# Substitutions in a nanobody against a bacterial DUF1971 protein

The target was a bacterial DUF1971 domain-containing protein: MNFERIPKEYTIKRSTAFFTPETVPKALLSLHNTAPGVYGQICVMNGTLSYYGFANKDDSHPELTRIIEAGSFTTTPPQYWHRVELSEDAIFNINFWSEPK

The starting nanobody, numbered sequentially along its chain, was: EVQLVESGGGLVQPGGSLTLSCAASGFNLSENFFAWYRQAPGKKRELVAGIEEDEDPFYMDSVKGRFTISRDNAKNSVYLQMNSLRAEDTAVYYCATMGPRRSGEKLLSGKFGLWGQGTLVTVSS

Folding the sequences together gives this model.
């Protein structure tokens, strides 16, 4: 599993609003993935966010766990199954990166 | 060189107003968030407000209704208008963003790549 690199030529195509536990779309809190060729960059402005990555959709235990603090980000590669958990004071947004047109 | 430079800090009376500026140099404001943070002596750095392209700004409850964040792409700057200032708003104010694109160096996680050095706001009689 290689999570590390958004390709050098990729650009941000969309950014979400800032989410809190009260406003975050519930789909992000359950297992989901991004479209082919689309990287997610999860930027944490406040609190903490726990990122859990899964090798297979049906796995009960993550293969990857990351804790992201305020002032930090993590990335999720295309089509990778993951979910997140938020602290009560969490505030974050997501930038979506893909190939330039 | 790539940097953020805050300005506009100073001494102001309670109830007064101040405008902070965050000027970006070496890259263009675009497709990225900007956030204002503040740190009072002996306290943790805390988020104040954030702004995205095309989305409504975000404000922490302690500043809602008093502070307004905005951006001016022509001047390559982000602003924080602070009204109805209180003693508890005294802090060094920092702006932060991801910084310009640098592939390969952002493996799985990283810190926001660009922070200003800060501007001091003192609210005192």
């Amino acid at each position: 599993m290689n999570f590390e690199r958004i390709p050098k030529e990729y650009t941000i195509k969309r950014s979400t609003a800032f989410f809190t536990p009260e406003t975050v779309p519930k789909a992000l809190l359950s297992l989901h993935n991004t479209a082919p060729g689309v990287y997610g960059q999860i930027c944490v402005m406040n609190g903490t966010l726990s990122y859990y990555g899964f090798a297979n959709k049906d796995d009960s235990h993550p293969e990857l766990t990351r804790i992201i603090e305020a002032g930090s980000f993590t990335t999720t590669p295309p089509q990778y199954w993951h979910r997140v958990e938020l602290s009560e004071d969490a505030i974050f947004n997501i930038n979506f990166w893909s190939e330039p047109k | 060189e790539v940097q953020l430079v805050e300005s506009g800090g100073g001494l102001v009376q309670p109830g007064g107003s101040l405008t902070l500026s965050c000027a970006a140099s070496g890259f263009n404001l675009s497709e990225n968030f900007f956030a204002w943070y503040r740190q009072a002596p002996g306290k943790k750095r805390e988020l104040v407000a954030g702004i995205e392209e095309d989305e409504d700004p975000f404000y922490m409850d302690s500043v809602k209704g008093r502070f307004t964040i905005s951006r001016d792409n022509a001047k390559n700057s982000v602003y924080l208008q602070m009204n109805s200032l209180r003693a508890e708003d005294t802090a060094v104010y920092y702006c932060a963003t991801m910084g310009p694109r640098r592939s390969g160096e952002k493996l799985l996680s990283g810190k926001f790549g660009l922070w200003g050095q800060g501007t001091l706001v003192t609210v005192s009689s």

All structures here were computed, so every effect on binding is a prediction and not a measurement.

Round 1. The substitutions F58W in CDR2 and L108T and S109W in CDR3 left computed binding about the same. Trp109 added packing against target Arg66, but Trp58 gave up target Thr20, and Thr108 packed against target Arg5 in place of Phe3 and Arg66. Gains and losses may have cancelled. The starting nanobody remained the template, the best design so far and the basis for the next round.

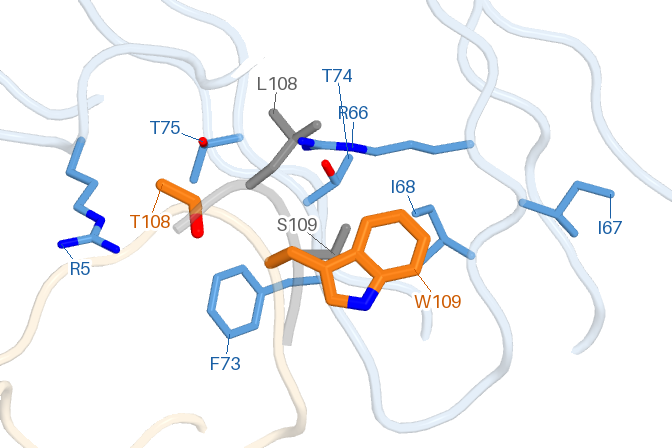
L108T and S109W near target Arg5, Arg66, Thr74 and Thr75, with old side chains gray, new ones orange and target residues blue. Dashes in these pictures mark polar contacts in a single prediction; the discussion ignores those that don't recur across predictions.

Round 2. With E53I in CDR2 and L107S and S109W in CDR3, the modelled interface improved. Trp109 again reached target Arg66 as well as Thr74, plausibly because a broad indole ring lies well against arginine. Ile53 only grazed the target, and Ser107 lacked the backbone hydrogen bond that Leu107 had made to target Thr75. No single substitution could be credited, and all three entered the template.

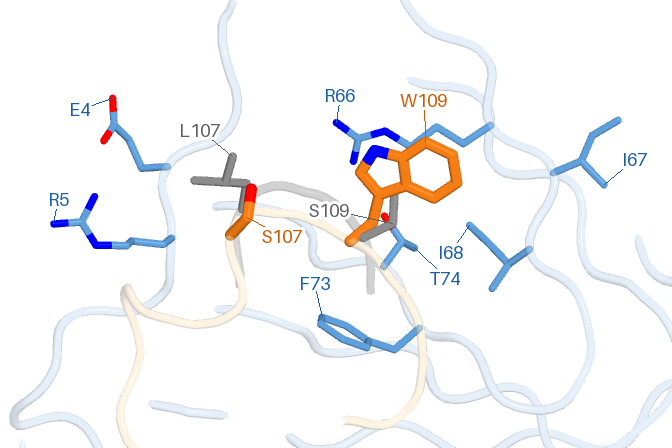
S109W and L107S near target Arg5, Arg66 and Thr74.

Round 3. F112M in CDR3 gave a far poorer predicted binder. Phe112 had rested against target Cys43, Gly71 and Ser72, with a backbone hydrogen bond to Gly71. The variant could not be placed reliably, which suggested that a flexible side chain could not replace the ring as an anchor.

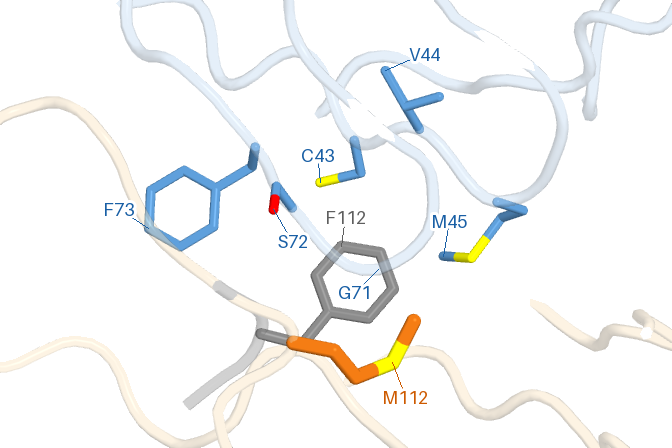
F112M beside target Cys43, Gly71 and Ser72.

Round 4. The E105P variant, altered in CDR3, outperformed the template in silico and replaced it. Glu105 had merely brushed target Arg5, whereas Pro105 lay against target Ile6, Phe73 and Trp97. A compact nonpolar ring probably suited this hydrophobic patch better than a carboxylate, enough to outweigh some packing lost elsewhere.

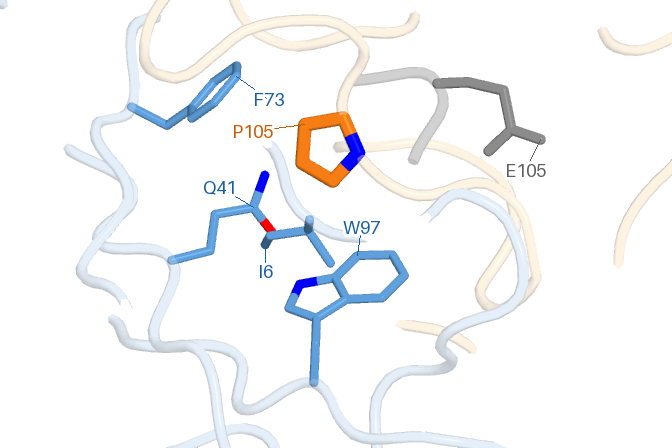
E105P with target Ile6, Phe73 and Trp97.

Round 5. After P100Y in CDR3, computed binding went down sharply. Pro100 had hardly reached target Trp97, while Tyr100 packed against target Ile6, Phe73 and Trp97 and hydrogen-bonded to the Ile6 backbone. However, the nanobody shifted and its Pro105 lost Ile6. The tyrosine may have competed for a patch that was already occupied.

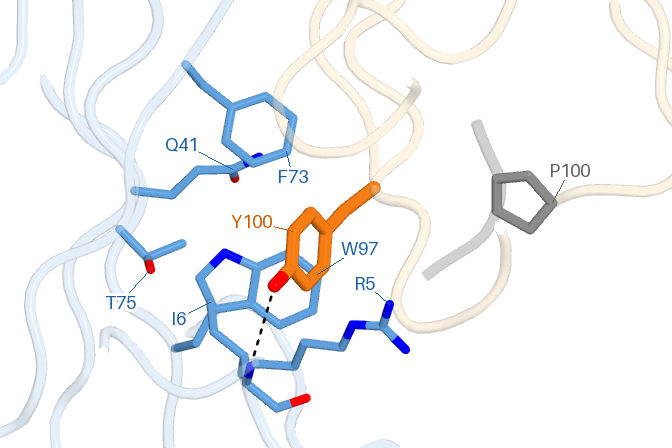
P100Y with target Ile6, Phe73 and Trp97.

Round 6. N32I in CDR1 made the modelled interaction much weaker. Ile32 packed against target Ile12, which Asn32 had only skimmed, but the binder moved. Its Pro105 left target Ile6 and Phe73, and its Leu108 left target Phe3. A local hydrophobic gain apparently came at the expense of CDR3 packing.

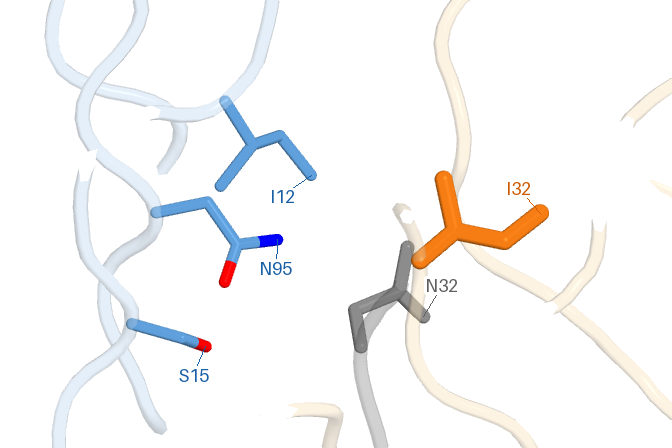
N32I near target Ile12, Ser15 and Asn95.

Round 7. E52A and F58L in CDR2, combined with F112L, underperformed in silico. Ala52 kept target Phe18 but lost Ala17, and Leu58 exchanged target Thr20 for Phe18. Leu112 retained only its packing against target Gly71, losing Cys43, Val44, Ser72 and the backbone hydrogen bond. That loss was a plausible cause, although F112L was not tested alone.

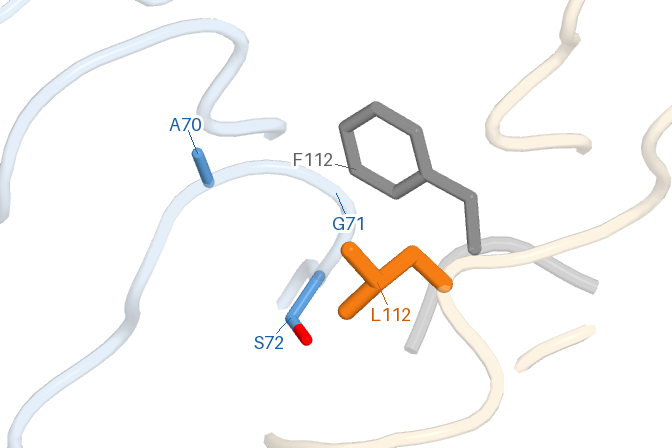
F112L beside target Ala70, Gly71 and Ser72.

Round 8. With F112H, the modelled interface deteriorated greatly. His112 hydrogen-bonded to target Ser72 but reproduced neither the packing of phenylalanine nor its backbone bond to target Gly71. The binder was displaced, and its Pro105 and Leu108 also lost contacts. A smaller, polar ring seemed ill suited to the surface around target Cys43 and Val44.

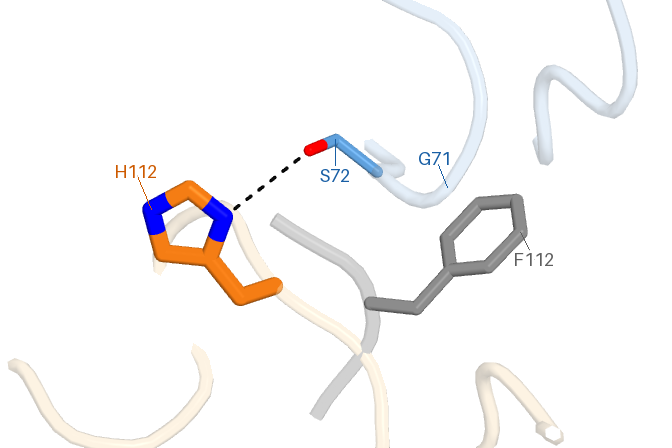
F112H beside target Gly71 and Ser72.

Round 9. L108P in CDR3 produced a better predicted binder, which became the template. Pro108 gave up packing against target Glu4 and Arg5 but kept Phe3 and the backbone bonds to Thr75. Elsewhere, binder Arg101 gained a hydrogen bond to target Ser15, and the backbones of binder Gly104 and Pro105 bonded to target Arg5. Proline restricts backbone rotation and may have held the loop in a favorable shape.

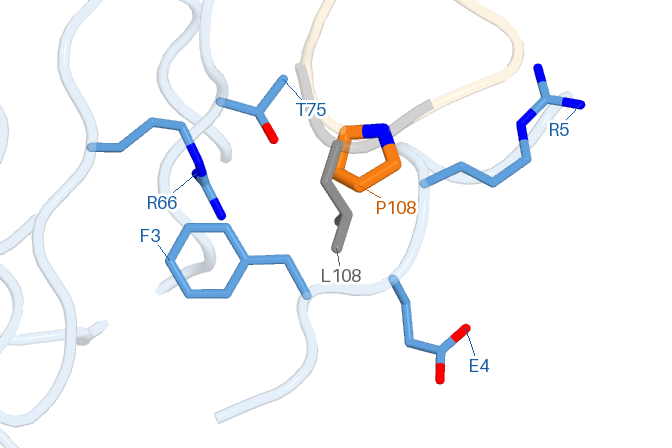
L108P among target Phe3, Glu4, Arg5 and Thr75.

Round 10. E55A in CDR2 made no appreciable difference to computed binding, and the template was retained. Glu55 had only a glancing contact with target Ala17, and Ala55 had no consistent partner, as expected of a position at the edge of the interface.

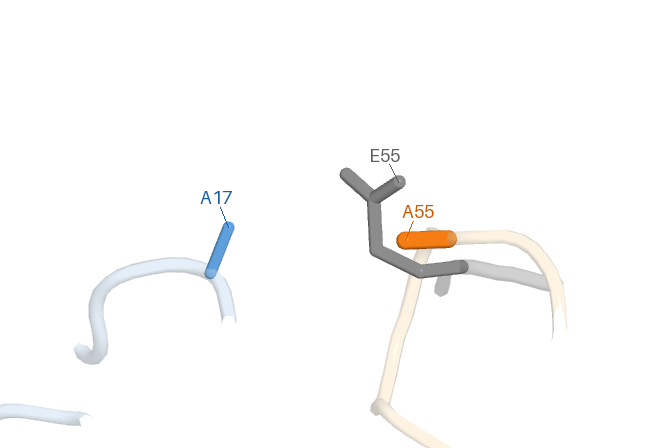
E55A near target Ala17.

Round 11. The M98I substitution in CDR3 sent computed binding steeply down. Met98 had lain against target Cys43 and Phe73, and Ile98 kept Phe73 but traded Cys43 for Gln41. Binder Phe112 lost target Val44, and binder Arg101 lost its hydrogen bonds to target Ile12 and Ser15. Both side chains are hydrophobic, so the branched shape of isoleucine was the likelier problem.

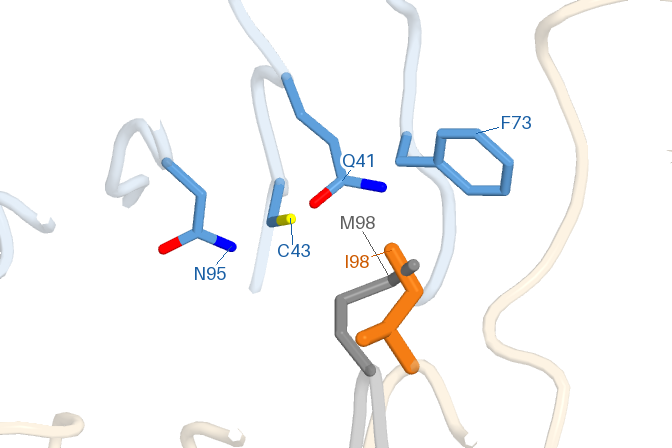
M98I with target Gln41, Cys43 and Phe73.

Round 12. F34W in CDR1, together with P100I and K111V in CDR3, underperformed by a wide margin in silico. Ile100 packed against target Trp97, while neither Trp34 nor Val111 made a lasting contact. The binder shifted, and its Arg101 came away from target Ile12. As in round 5, more packing at position 100 accompanied a poorer result, though here any of the substitutions could have been responsible.

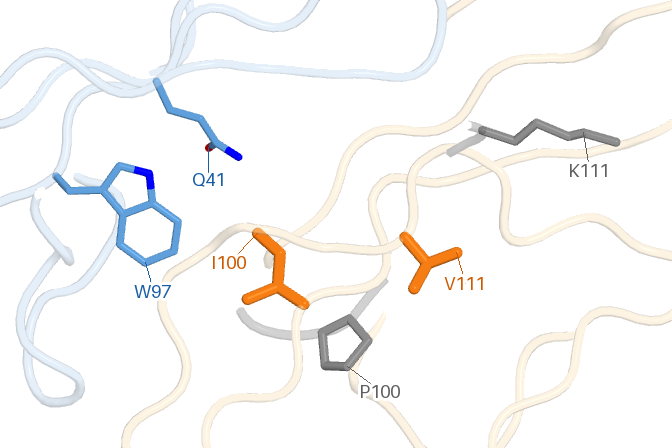
P100I and K111V with target Gln41 and Trp97.

Round 13. When R101V, P108Q and F112Y were combined in CDR3, the modelled interaction got far weaker. Val101 lost the hold of arginine on target Ile12 and Ser15, Gln108 lost target Phe3 and Thr75, and Tyr112 scarcely met the surface. The binder settled differently, and with several attachment points disturbed at once, their effects could not be separated.

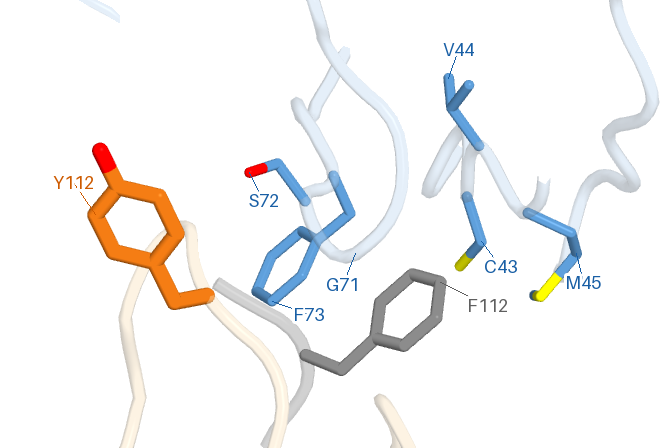
F112Y near target Cys43, Gly71, Ser72 and Phe73.

Round 14. M98I, W109G and F112N yielded a much poorer predicted binder. Gly109 had no side chain to cover target Arg66 and Thr74. In an altered binding position, the polar Asn112 left target Cys43, Val44 and Met45 and hydrogen-bonded to Ser72 and Phe73. Binder Ile98 spread over much of the vacated surface, apparently without compensating.

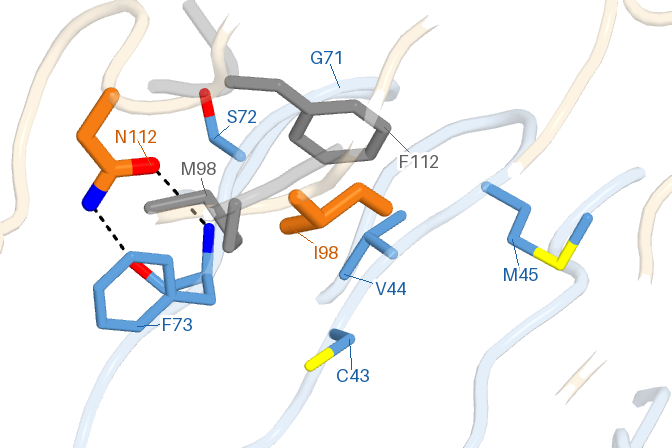
F112N and M98I with target Cys43, Met45, Ser72 and Phe73.

Round 15. With the CDR3 substitutions R102L, P105L and F112H, the modelled interface deteriorated severely. Both leucines touched target Phe73, but Leu105 lacked the contacts of proline with target Trp97 and Arg5. His112 again bonded only to target Ser72 as the binder moved. Round 8 suggested that the histidine alone could account for a loss of this size.

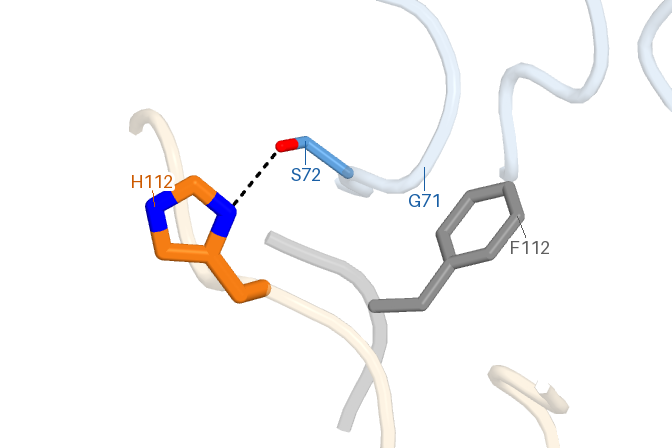
F112H next to target Gly71 and Ser72.

Round 16. E52S, R101G and W109G lowered computed binding greatly. Ser52 still touched target Phe18 but no longer bonded to its backbone. Gly101 lost target Ile12 and Ser15, and Gly109 lost target Arg66 and Thr74. The binder shifted even though Phe112 was retained, perhaps because the glycines both removed contacts and loosened CDR3.

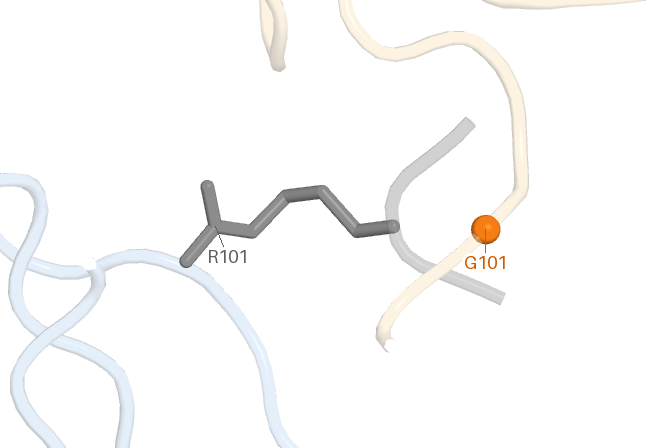
R101G, with no target residue near enough to be drawn.

Round 17. F112H, tried alone on the template that now carried Pro108, again gave a far poorer predicted binder. A hydrogen bond to target Ser72 replaced the broad packing of Phe112, the binder moved, and its Arg101 lost target Ile12 and Ser15. Pro108 had evidently not made the phenylalanine dispensable.

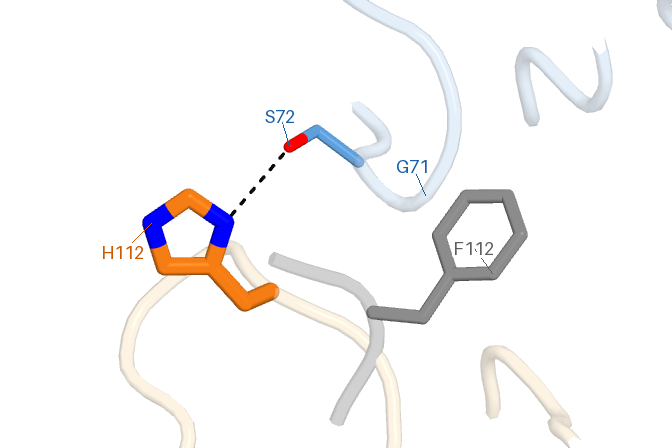
F112H with target Gly71 and Ser72.

Round 18. F112Y on its own made the modelled interaction much weaker. Tyr112 only brushed target Gly71 and Ser72, losing Cys43, Val44, Met45 and the backbone bond as the binder changed position. Tyrosine differs from phenylalanine only by a hydroxyl group, so the site probably lacked either room or a polar partner for it.

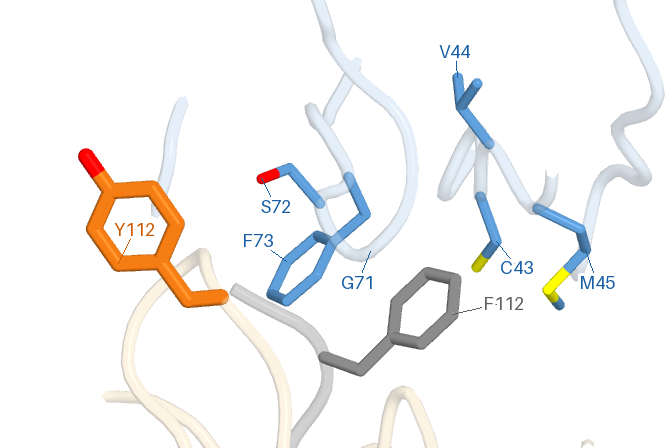
F112Y with target Cys43, Val44, Met45 and Gly71.

Round 19. The G110E variant, altered in CDR3, underperformed heavily in silico. Glu110 kept the backbone hydrogen bond of glycine to target Phe73 and added packing against that residue, so the contacts did not explain the result. An unpaired charge beside the ring or strain in the loop were possible causes.

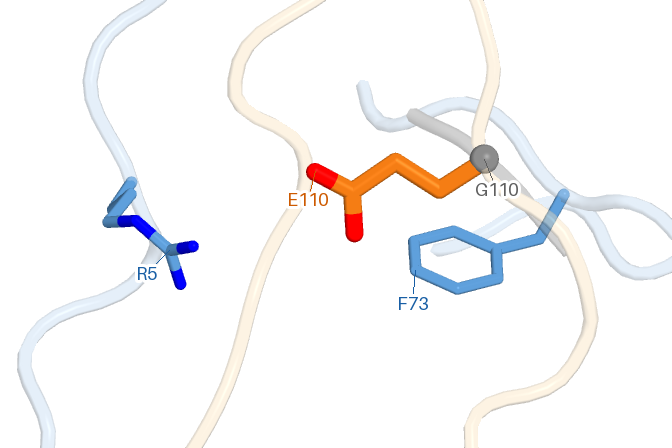
G110E near target Arg5 and Phe73.

The best design overall was the template from round 9, a far better predicted binder than the starting nanobody, with a confidently modelled interface. It carried E53I, E105P, L107S, L108P and S109W: EVQLVESGGGLVQPGGSLTLSCAASGFNLSENFFAWYRQAPGKKRELVAGIEIDEDPFYMDSVKGRFTISRDNAKNSVYLQMNSLRAEDTAVYYCATMGPRRSGPKSPWGKFGLWGQGTLVTVSS

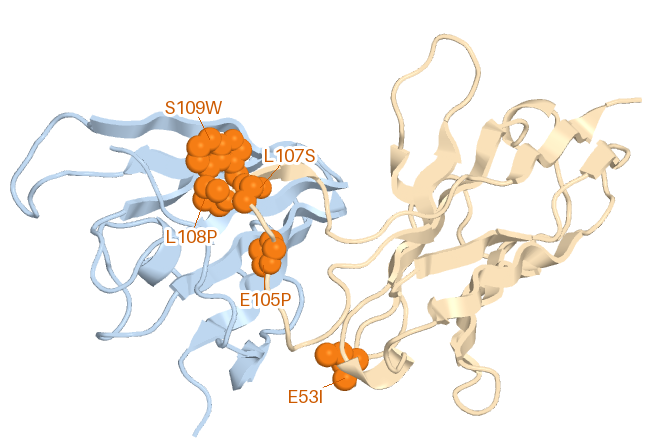
The final complex, with the target pale blue, the binder pale orange and the side chains that differ from the start as orange spheres.

The predictions favored a binder whose CDR3 paired its backbone with target Gly71, Phe73 and Thr75, through Phe112, Gly110 and Pro108 respectively. Position 112 called for phenylalanine against target Cys43, Val44 and Met45, and position 98 for unbranched methionine against target Cys43 and Phe73. Proline was preferred at 105, on target Phe73 and Trp97, and at 108, beside target Phe3. Binder Arg101, on target Ile12 and Ser15, and binder Trp109, on target Arg66 and Thr74, also appeared worth keeping, although they were changed only in combinations. Outside CDR3, binder Phe33, Tyr37, Leu47, Glu52 and Phe58 covered the surface around target Phe18, Met45 and Ile91, while position 55 tolerated alanine.

The predictions disfavored every replacement tried for Phe112, even tyrosine, along with glutamate at 110, tyrosine at 100 and isoleucine at 32 or 98. Above all, they argued against gaining a local contact at the cost of displacing the rest of CDR3.